A lone cysteine, the only one in the chain, sits in a helix at this site on aminodeoxychorismate lyase from Clostridiales bacterium GWB2_37_7. The site also offers a strand rich in phenylalanine, several tyrosines and charged loops. The binder is a nanobody, numbered sequentially along its chain, as is the target.

Target sequence: MTLDQVVILASIIEREAKWDKDRKTISAVFHNRLKKNMKLESCATVQYLLKDQKPDLTYEDLKVDSPYNTYMYAGLPIGPISSPGAKSIEAALYPDDVDYLFFFVSKDGSHIFSRTYEEHLNAQNKLK

Starting nanobody: EVQLQASGGGLVQAGGSLRLSCAASGSTISNYAMAWYRQSPGKERELVAKSYYEEITYADSVKGRFTISNDAAKNTVDLQMNSLKPEDTAVYYCNADGIVSPGSGVGPENVWGQGTQVTVSS

Predicted starting complex, target first:
Amino acid sequence: MTLDQVVILASIIEREAKWDKDRKTISAVFHNRLKKNMKLESCATVQYLLKDQKPDLTYEDLKVDSPYNTYMYAGLPIGPISSPGAKSIEAALYPDDVDYLFFFVSKDGSHIFSRTYEEHLNAQNKLK
Amino acid sequence: EVQLQASGGGLVQAGGSLRLSCAASGSTISNYAMAWYRQSPGKERELVAKSYYEEITYADSVKGRFTISNDAAKNTVDLQMNSLKPEDTAVYYCNADGIVSPGSGVGPENVWGQGTQVTVSS
Repeated sequence: MTLDQVVILASIIEREAKWDKDRKTISAVFHNRLKKNMKLESCATVQYLLKDQKPDLTYEDLKVDSPYNTYMYAGLPIGPISSPGAKSIEAALYPDDVDYLFFFVSKDGSHIFSRTYEEHLNAQNKLK
Repeated sequence: EVQLQASGGGLVQAGGSLRLSCAASGSTISNYAMAWYRQSPGKERELVAKSYYEEITYADSVKGRFTISNDAAKNTVDLQMNSLKPEDTAVYYCNADGIVSPGSGVGPENVWGQGTQVTVSS
């Protein structure tokens, strides 16, 4: 990864993670998705495009046609979405060595990780 | 909202082949887990095949005979059905299941197309 790509990825991690414990695992999900040419599908990149932050995005919000929108285009967004801190830069450089491809935010702001679409769907359904 | 239109059904002799196509509009199929289901009279709708990127699942009764494929450029999901049997006779439905993070305000989006009839004669 180039320096610019590290900063862009770190900017997404900065916005996705609420807790330091999750940063490297979130980074691993994004690294794994990039390797597989999967869309990152980060809500933070959509939130960046909105005038006002929403607690809950709509399907219309996910359809915003922008090179920042990782629901629309594979790869990193065209530029950073925040000013990343040192811990997020470290996580972008040194992700956890795990095979997760999915995550979602639990009620306390921590992330729940999954390896497959079916595991992800089941985990989401359990939390309601 | 995504809208789905299934086509390609018809009457075919046992051992024959058909290709079903599901055209999506209003959104890109790459945002969804795409699936084909089927329903015979008097039976519950059953999963035939599901696809999300590299993760593909087939019902045991069709494994090795049916192939699901996505075409993001055409925004279509196809089901190639080979070695058809009379028990494959059913109405086939295309399904899109939206995958979103909890707390995004986006509820489960589970969209069905109109069915297409497949009839396999002996």

Every structure and outcome here is computed, and none comes from an experiment. All edits are to the binder, and each mutant is built on, and compared with, the best design so far.

## Mutant 1

Three CDR3 edits, isoleucine 99 to threonine, proline 102 to alanine and glycine 105 to valine, are together predicted to be advantageous. The starting nanobody has no reliable docked position. Now Thr99 rests on target Leu121, Ala102 on target Phe103, and Val105 on target Tyr59 and Leu62. Hydrophobic contact plausibly anchors the loop, though no single edit can claim the credit. All three carry forward.

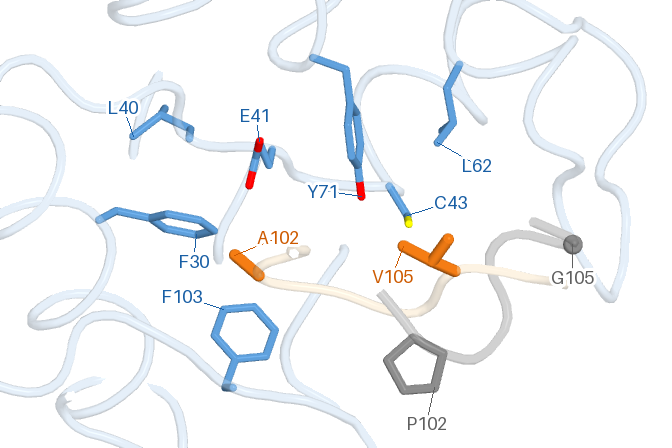
Proline 102 to alanine and glycine 105 to valine near target Phe103 and Leu62, with the old binder overlaid on the new pose, old side chains gray, new ones orange and target residues blue. Here and below, any dashes link polar atoms that lie close in one sampled model; the text counts only contacts that most of the models share.

## Mutant 2

With glycine 98 to leucine in CDR3, the mutant outperforms in silico. Glycine offers target Tyr59 a backbone hydrogen bond, whereas leucine lies against both Tyr59 and Leu62. Covering this greasy patch seems to outweigh the loss of binder Thr99's contact with target Leu121. Leucine stays.

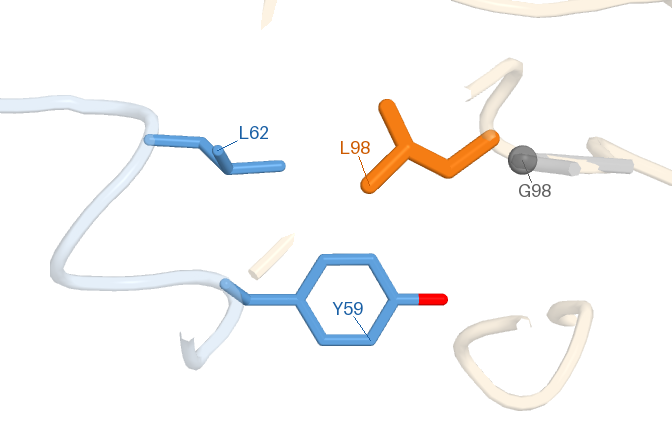
Glycine 98 to leucine beside target Tyr59 and Leu62.

## Mutant 3

Threonine 28 to proline in CDR1, paired with valine 100 to phenylalanine in CDR3, is predicted to be damaging. Proline gives up threonine's faint contact with target Lys39. Phenylalanine keeps the backbone hydrogen bond to target His120 and adds contact with Tyr71. These contacts do not explain the decline, and neither edit is kept.

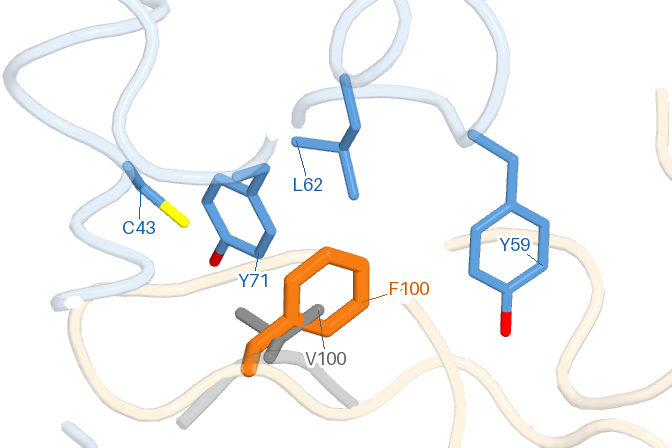
Valine 100 to phenylalanine among target Cys43, Tyr59, Leu62 and Tyr71.

## Mutant 4

Threonine 28 to tryptophan, tyrosine 53 to phenylalanine and serine 101 to phenylalanine are predicted to be tolerated, leaving the design about level. Trp28 gains a backbone hydrogen bond to target Lys39. Phe53, in CDR2, still touches target Met38 but lacks the hydroxyl to bond with Lys39's backbone. Position 101 trades hydrogen bonds to target Arg33, Glu41 and Phe103 for contact with Gln124. Gains and losses may cancel, and the best design so far stands.

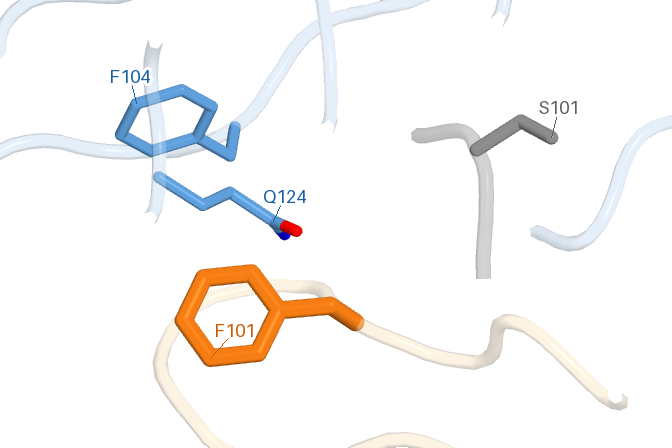
Serine 101 to phenylalanine near target Phe104 and Gln124, with the old binder overlaid on the new pose.

## Mutant 5

Combining valine 100 to phenylalanine with asparagine 110 to threonine gives a mutant that underperforms in silico. Either residue at 100 bonds to target His120 through the backbone, and neither at 110 holds a lasting contact. The cause is unclear. Both mutants bearing Phe100 fall behind, but each has a second edit. This pair is dropped.

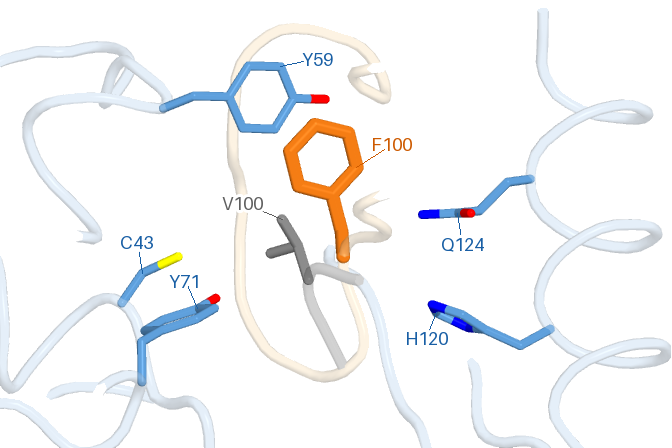
Valine 100 to phenylalanine near target Tyr71, His120 and Gln124.

## Mutant 6

The prediction for tyrosine 32 to glycine with glycine 103 to arginine is that they are damaging. Position 32 stays clear of the target either way. Gly103 grazes target Phe103 and Phe104, while arginine leans on target Val105, and binder Thr99 loses contact with target Tyr117. Arginine may be too bulky beside the strand, or losing the tyrosine may loosen CDR1. Both edits are discarded.

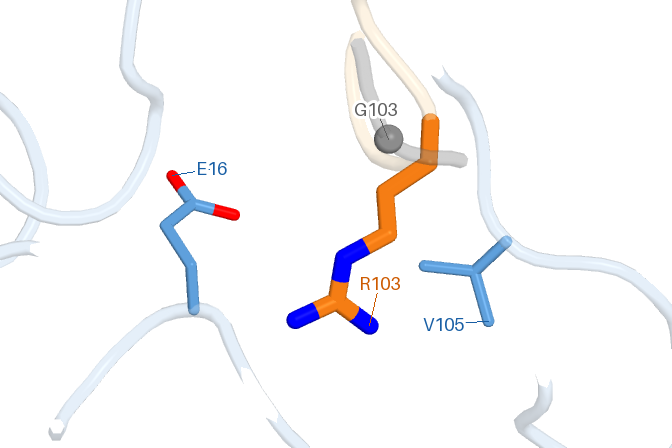
Glycine 103 to arginine near target Glu16 and Val105, with the old binder overlaid on the new pose.

## Mutant 7

Serine 104 to arginine, in CDR3, is predicted to be advantageous. Serine only brushes target Cys43, while arginine's backbone hydrogen-bonds to that of target Leu57. Binder Glu109 also gains a salt bridge with target Lys63. Since neither new bond uses arginine's side chain, the benefit may come from a repositioned loop. This becomes the best design so far.

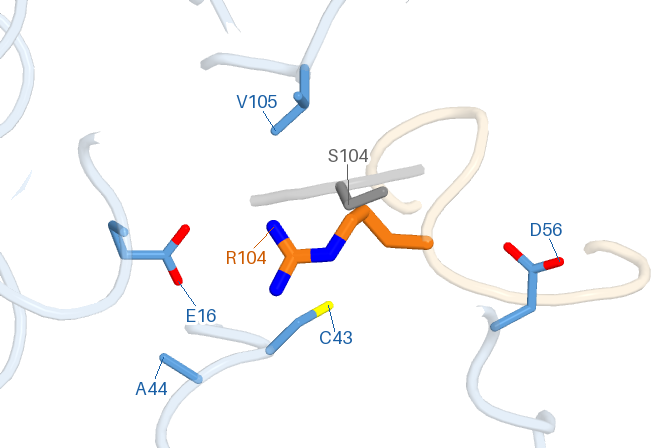
Serine 104 to arginine near target Glu16, Cys43 and Asp56.

## Mutant 8

Tyrosine 52 to asparagine and glycine 107 to threonine together underperform by a wide margin in silico. Tyr52, in CDR2, hydrogen-bonds to target Arg33 and nestles against Met38, Phe102 and Tyr117, whereas Gly107 merely skims target Tyr59. The mutant cannot be placed on the target with confidence. Losing the ring is the likelier cause, though this pair cannot establish that. Neither edit survives.

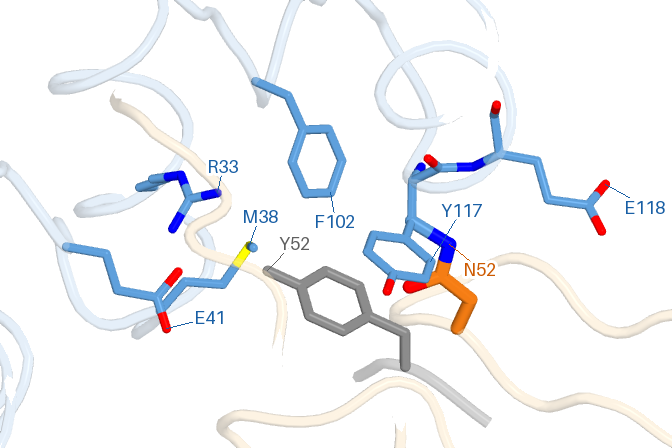
Tyrosine 52 to asparagine amid target Arg33, Met38, Phe102 and Tyr117.

## Mutant 9

Asparagine 31 to serine, in CDR1, is predicted to be severely damaging. Serine preserves the hydrogen bonds to target Lys39, Glu41 and the backbone of Tyr71, but loses asparagine's close fit against Lys39 and Glu41. The bridge from binder Glu109 to target Lys63 also goes, although binder Arg104 gains one with target Asp56. Filling the space apparently matters alongside hydrogen bonding, and asparagine remains.

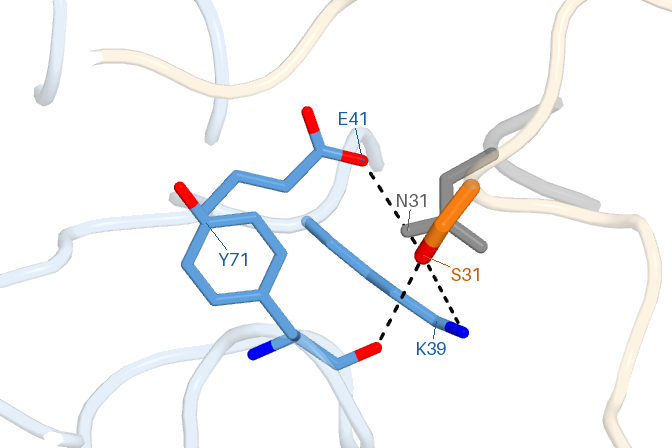
Asparagine 31 to serine beside target Lys39, Glu41 and Tyr71.

## Mutant 10

In silico, threonine 28 to isoleucine with proline 108 to serine outperforms the best design so far. Where threonine hardly reaches target Lys39, isoleucine settles against Lys63 and Met72, whose long side chains offer nonpolar surface. Ser108 lightly touches target Tyr59, where proline had no stable contact. Binder Ser101 gains a hydrogen bond to target Glu41, while binder Arg104 loses its bond to target Leu57. The edits cannot be separated, and both carry forward.

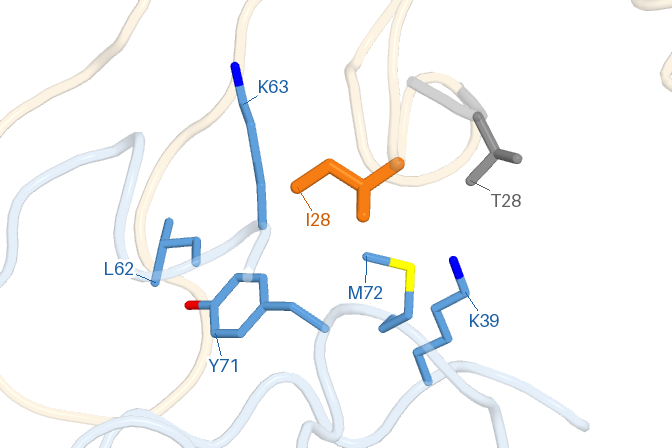
Threonine 28 to isoleucine near target Lys39, Lys63 and Met72.

## Mutant 11

Threonine 99 to aspartate plus glycine 103 to phenylalanine is predicted to be highly damaging. Position 99 leaves target Leu121 for contact with Tyr117 and a hydrogen bond to His120. Gly103 pairs backbone to backbone with target Phe103 and Val105, but phenylalanine only rests against Val105. Binder Tyr52, Asp97 and Ser101 lose hydrogen bonds too. Bulk may disrupt the strand pairing, and the new charge could also contribute. Both are rejected.

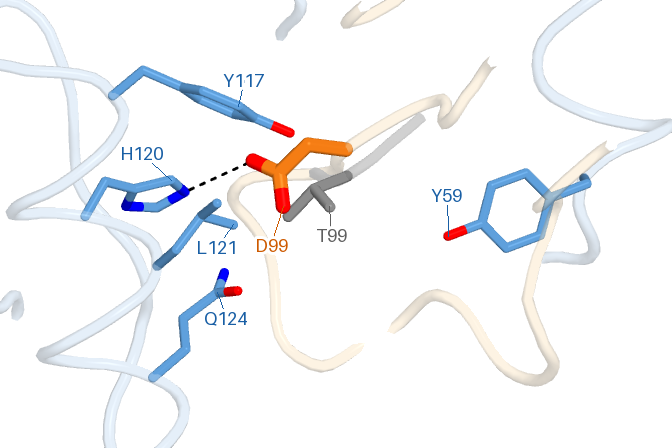
Threonine 99 to aspartate near target Tyr117, His120 and Leu121.

## Mutant 12

On its own, tyrosine 52 to asparagine underperforms drastically in silico. Tyrosine here hydrogen-bonds to target Arg33 and Glu41 while its ring meets Phe102 and Tyr117. With asparagine, no reliable complex emerges, so this edit alone suffices to undo the modelled interface. A short amide presumably cannot span both polar and aromatic partners. Tyrosine is retained.

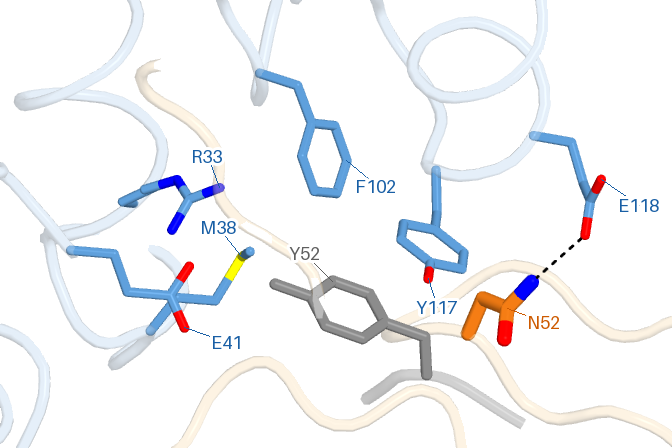
Tyrosine 52 to asparagine amid target Arg33, Glu41, Phe102 and Tyr117.

## Mutant 13

Alanine 102 to tyrosine and valine 106 to methionine are jointly predicted to be damaging. Alanine tucks against target Phe30 and Phe103 and bonds backbone to backbone with Cys43. Tyrosine makes only glancing contacts, suggesting a space too tight for a ring. Met106 keeps valine's contact with target Asp56 and adds a backbone bond to Leu57. The pair is set aside.

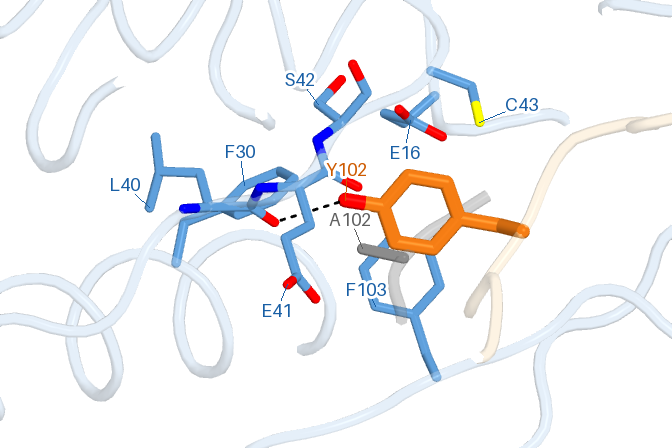
Alanine 102 to tyrosine near target Phe30, Cys43 and Phe103, with the old binder overlaid on the new pose.

## Mutant 14

The mutant carrying asparagine 31 to arginine and leucine 98 to phenylalanine underperforms in silico. Arginine scarcely meets target Lys39 and Glu41, forfeiting asparagine's hydrogen bonds. Phenylalanine spreads over target Tyr59, Leu62 and Tyr71 but loses the backbone bond to Tyr59. Binder Ile28 also leaves target Lys63 and Met72. A disturbed CDR1 may be responsible, and neither edit is adopted.

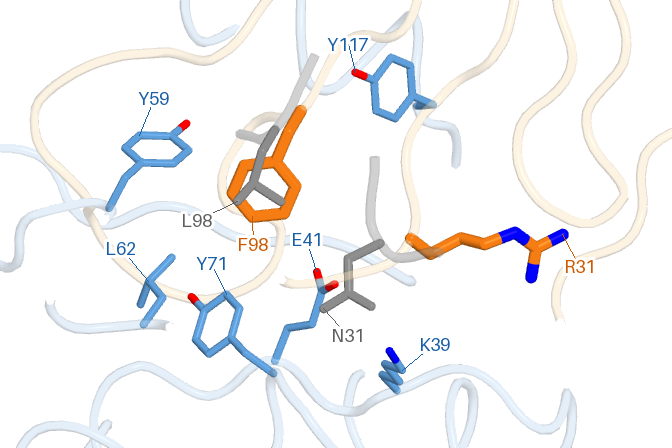
Leucine 98 to phenylalanine and asparagine 31 to arginine, with target Lys39, Glu41, Tyr59 and Tyr71.

## Mutant 15

Alanine 33 to phenylalanine, glycine 107 to alanine and glutamate 109 to leucine are predicted to be strongly damaging. Phe33 adds target Phe102 to alanine's contact with Tyr117, and position 107 shifts from grazing target Tyr59 to resting on Thr58. Leu109 still touches Tyr59 but cannot form glutamate's salt bridge with target Lys63. Binder Leu98 also loses its backbone bond to target Tyr59. The added nonpolar contact seems a poor exchange, though blame cannot be assigned to one edit. None is kept.

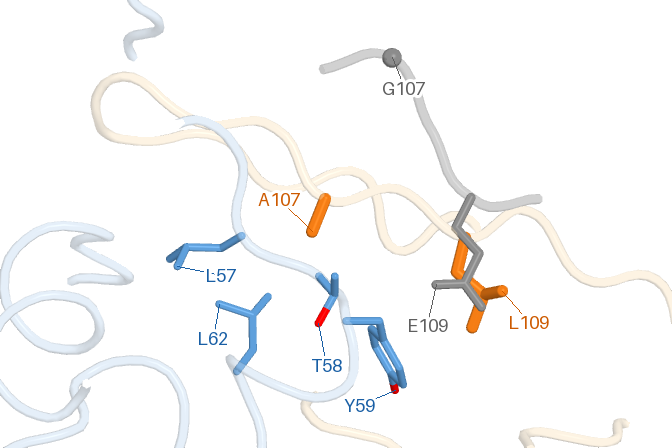
Glycine 107 to alanine and glutamate 109 to leucine near target Thr58 and Tyr59, with the old binder overlaid on the new pose.

## What the target wants

The overall best is mutant 10, which has a confidently modelled interface and far outperforms the start in silico. It carries Ile28, Leu98, Thr99, Ala102, Arg104, Val105 and Ser108.

Final sequence: EVQLQASGGGLVQAGGSLRLSCAASGSIISNYAMAWYRQSPGKERELVAKSYYEEITYADSVKGRFTISNDAAKNTVDLQMNSLKPEDTAVYYCNADLTVSAGRVVGSENVWGQGTQVTVSS

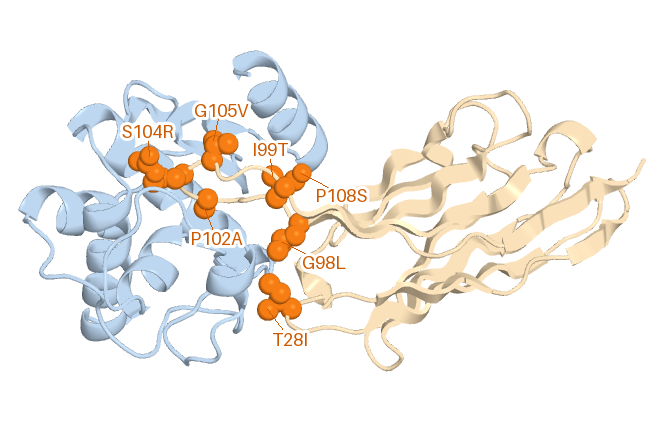
The whole final complex, with the target pale blue, the binder pale orange and side chains that differ from the start as orange spheres.

The predictions most clearly favor keeping two original binder residues. Tyr52 supplies a ring for target Phe102 and Tyr117 and a hydroxyl for Arg33 and Glu41. Asn31 both fits against and hydrogen-bonds to target Lys39 and Glu41.

Around these, they favor leucine at binder position 98 against target Tyr59 and, less certainly, isoleucine at 28 against target Lys63 and Met72. Small binder residues at 101 to 103 let the backbone pair with target Cys43, Phe103 and Val105. Binder Arg104 and Glu109 complement target Asp56 and Lys63 in charge.

The predictions argue against shrinking binder positions 31 or 52. More tentatively, since those edits came with others, they discourage bulky side chains at 100, 102 and 103, and giving up the negative charge at 109.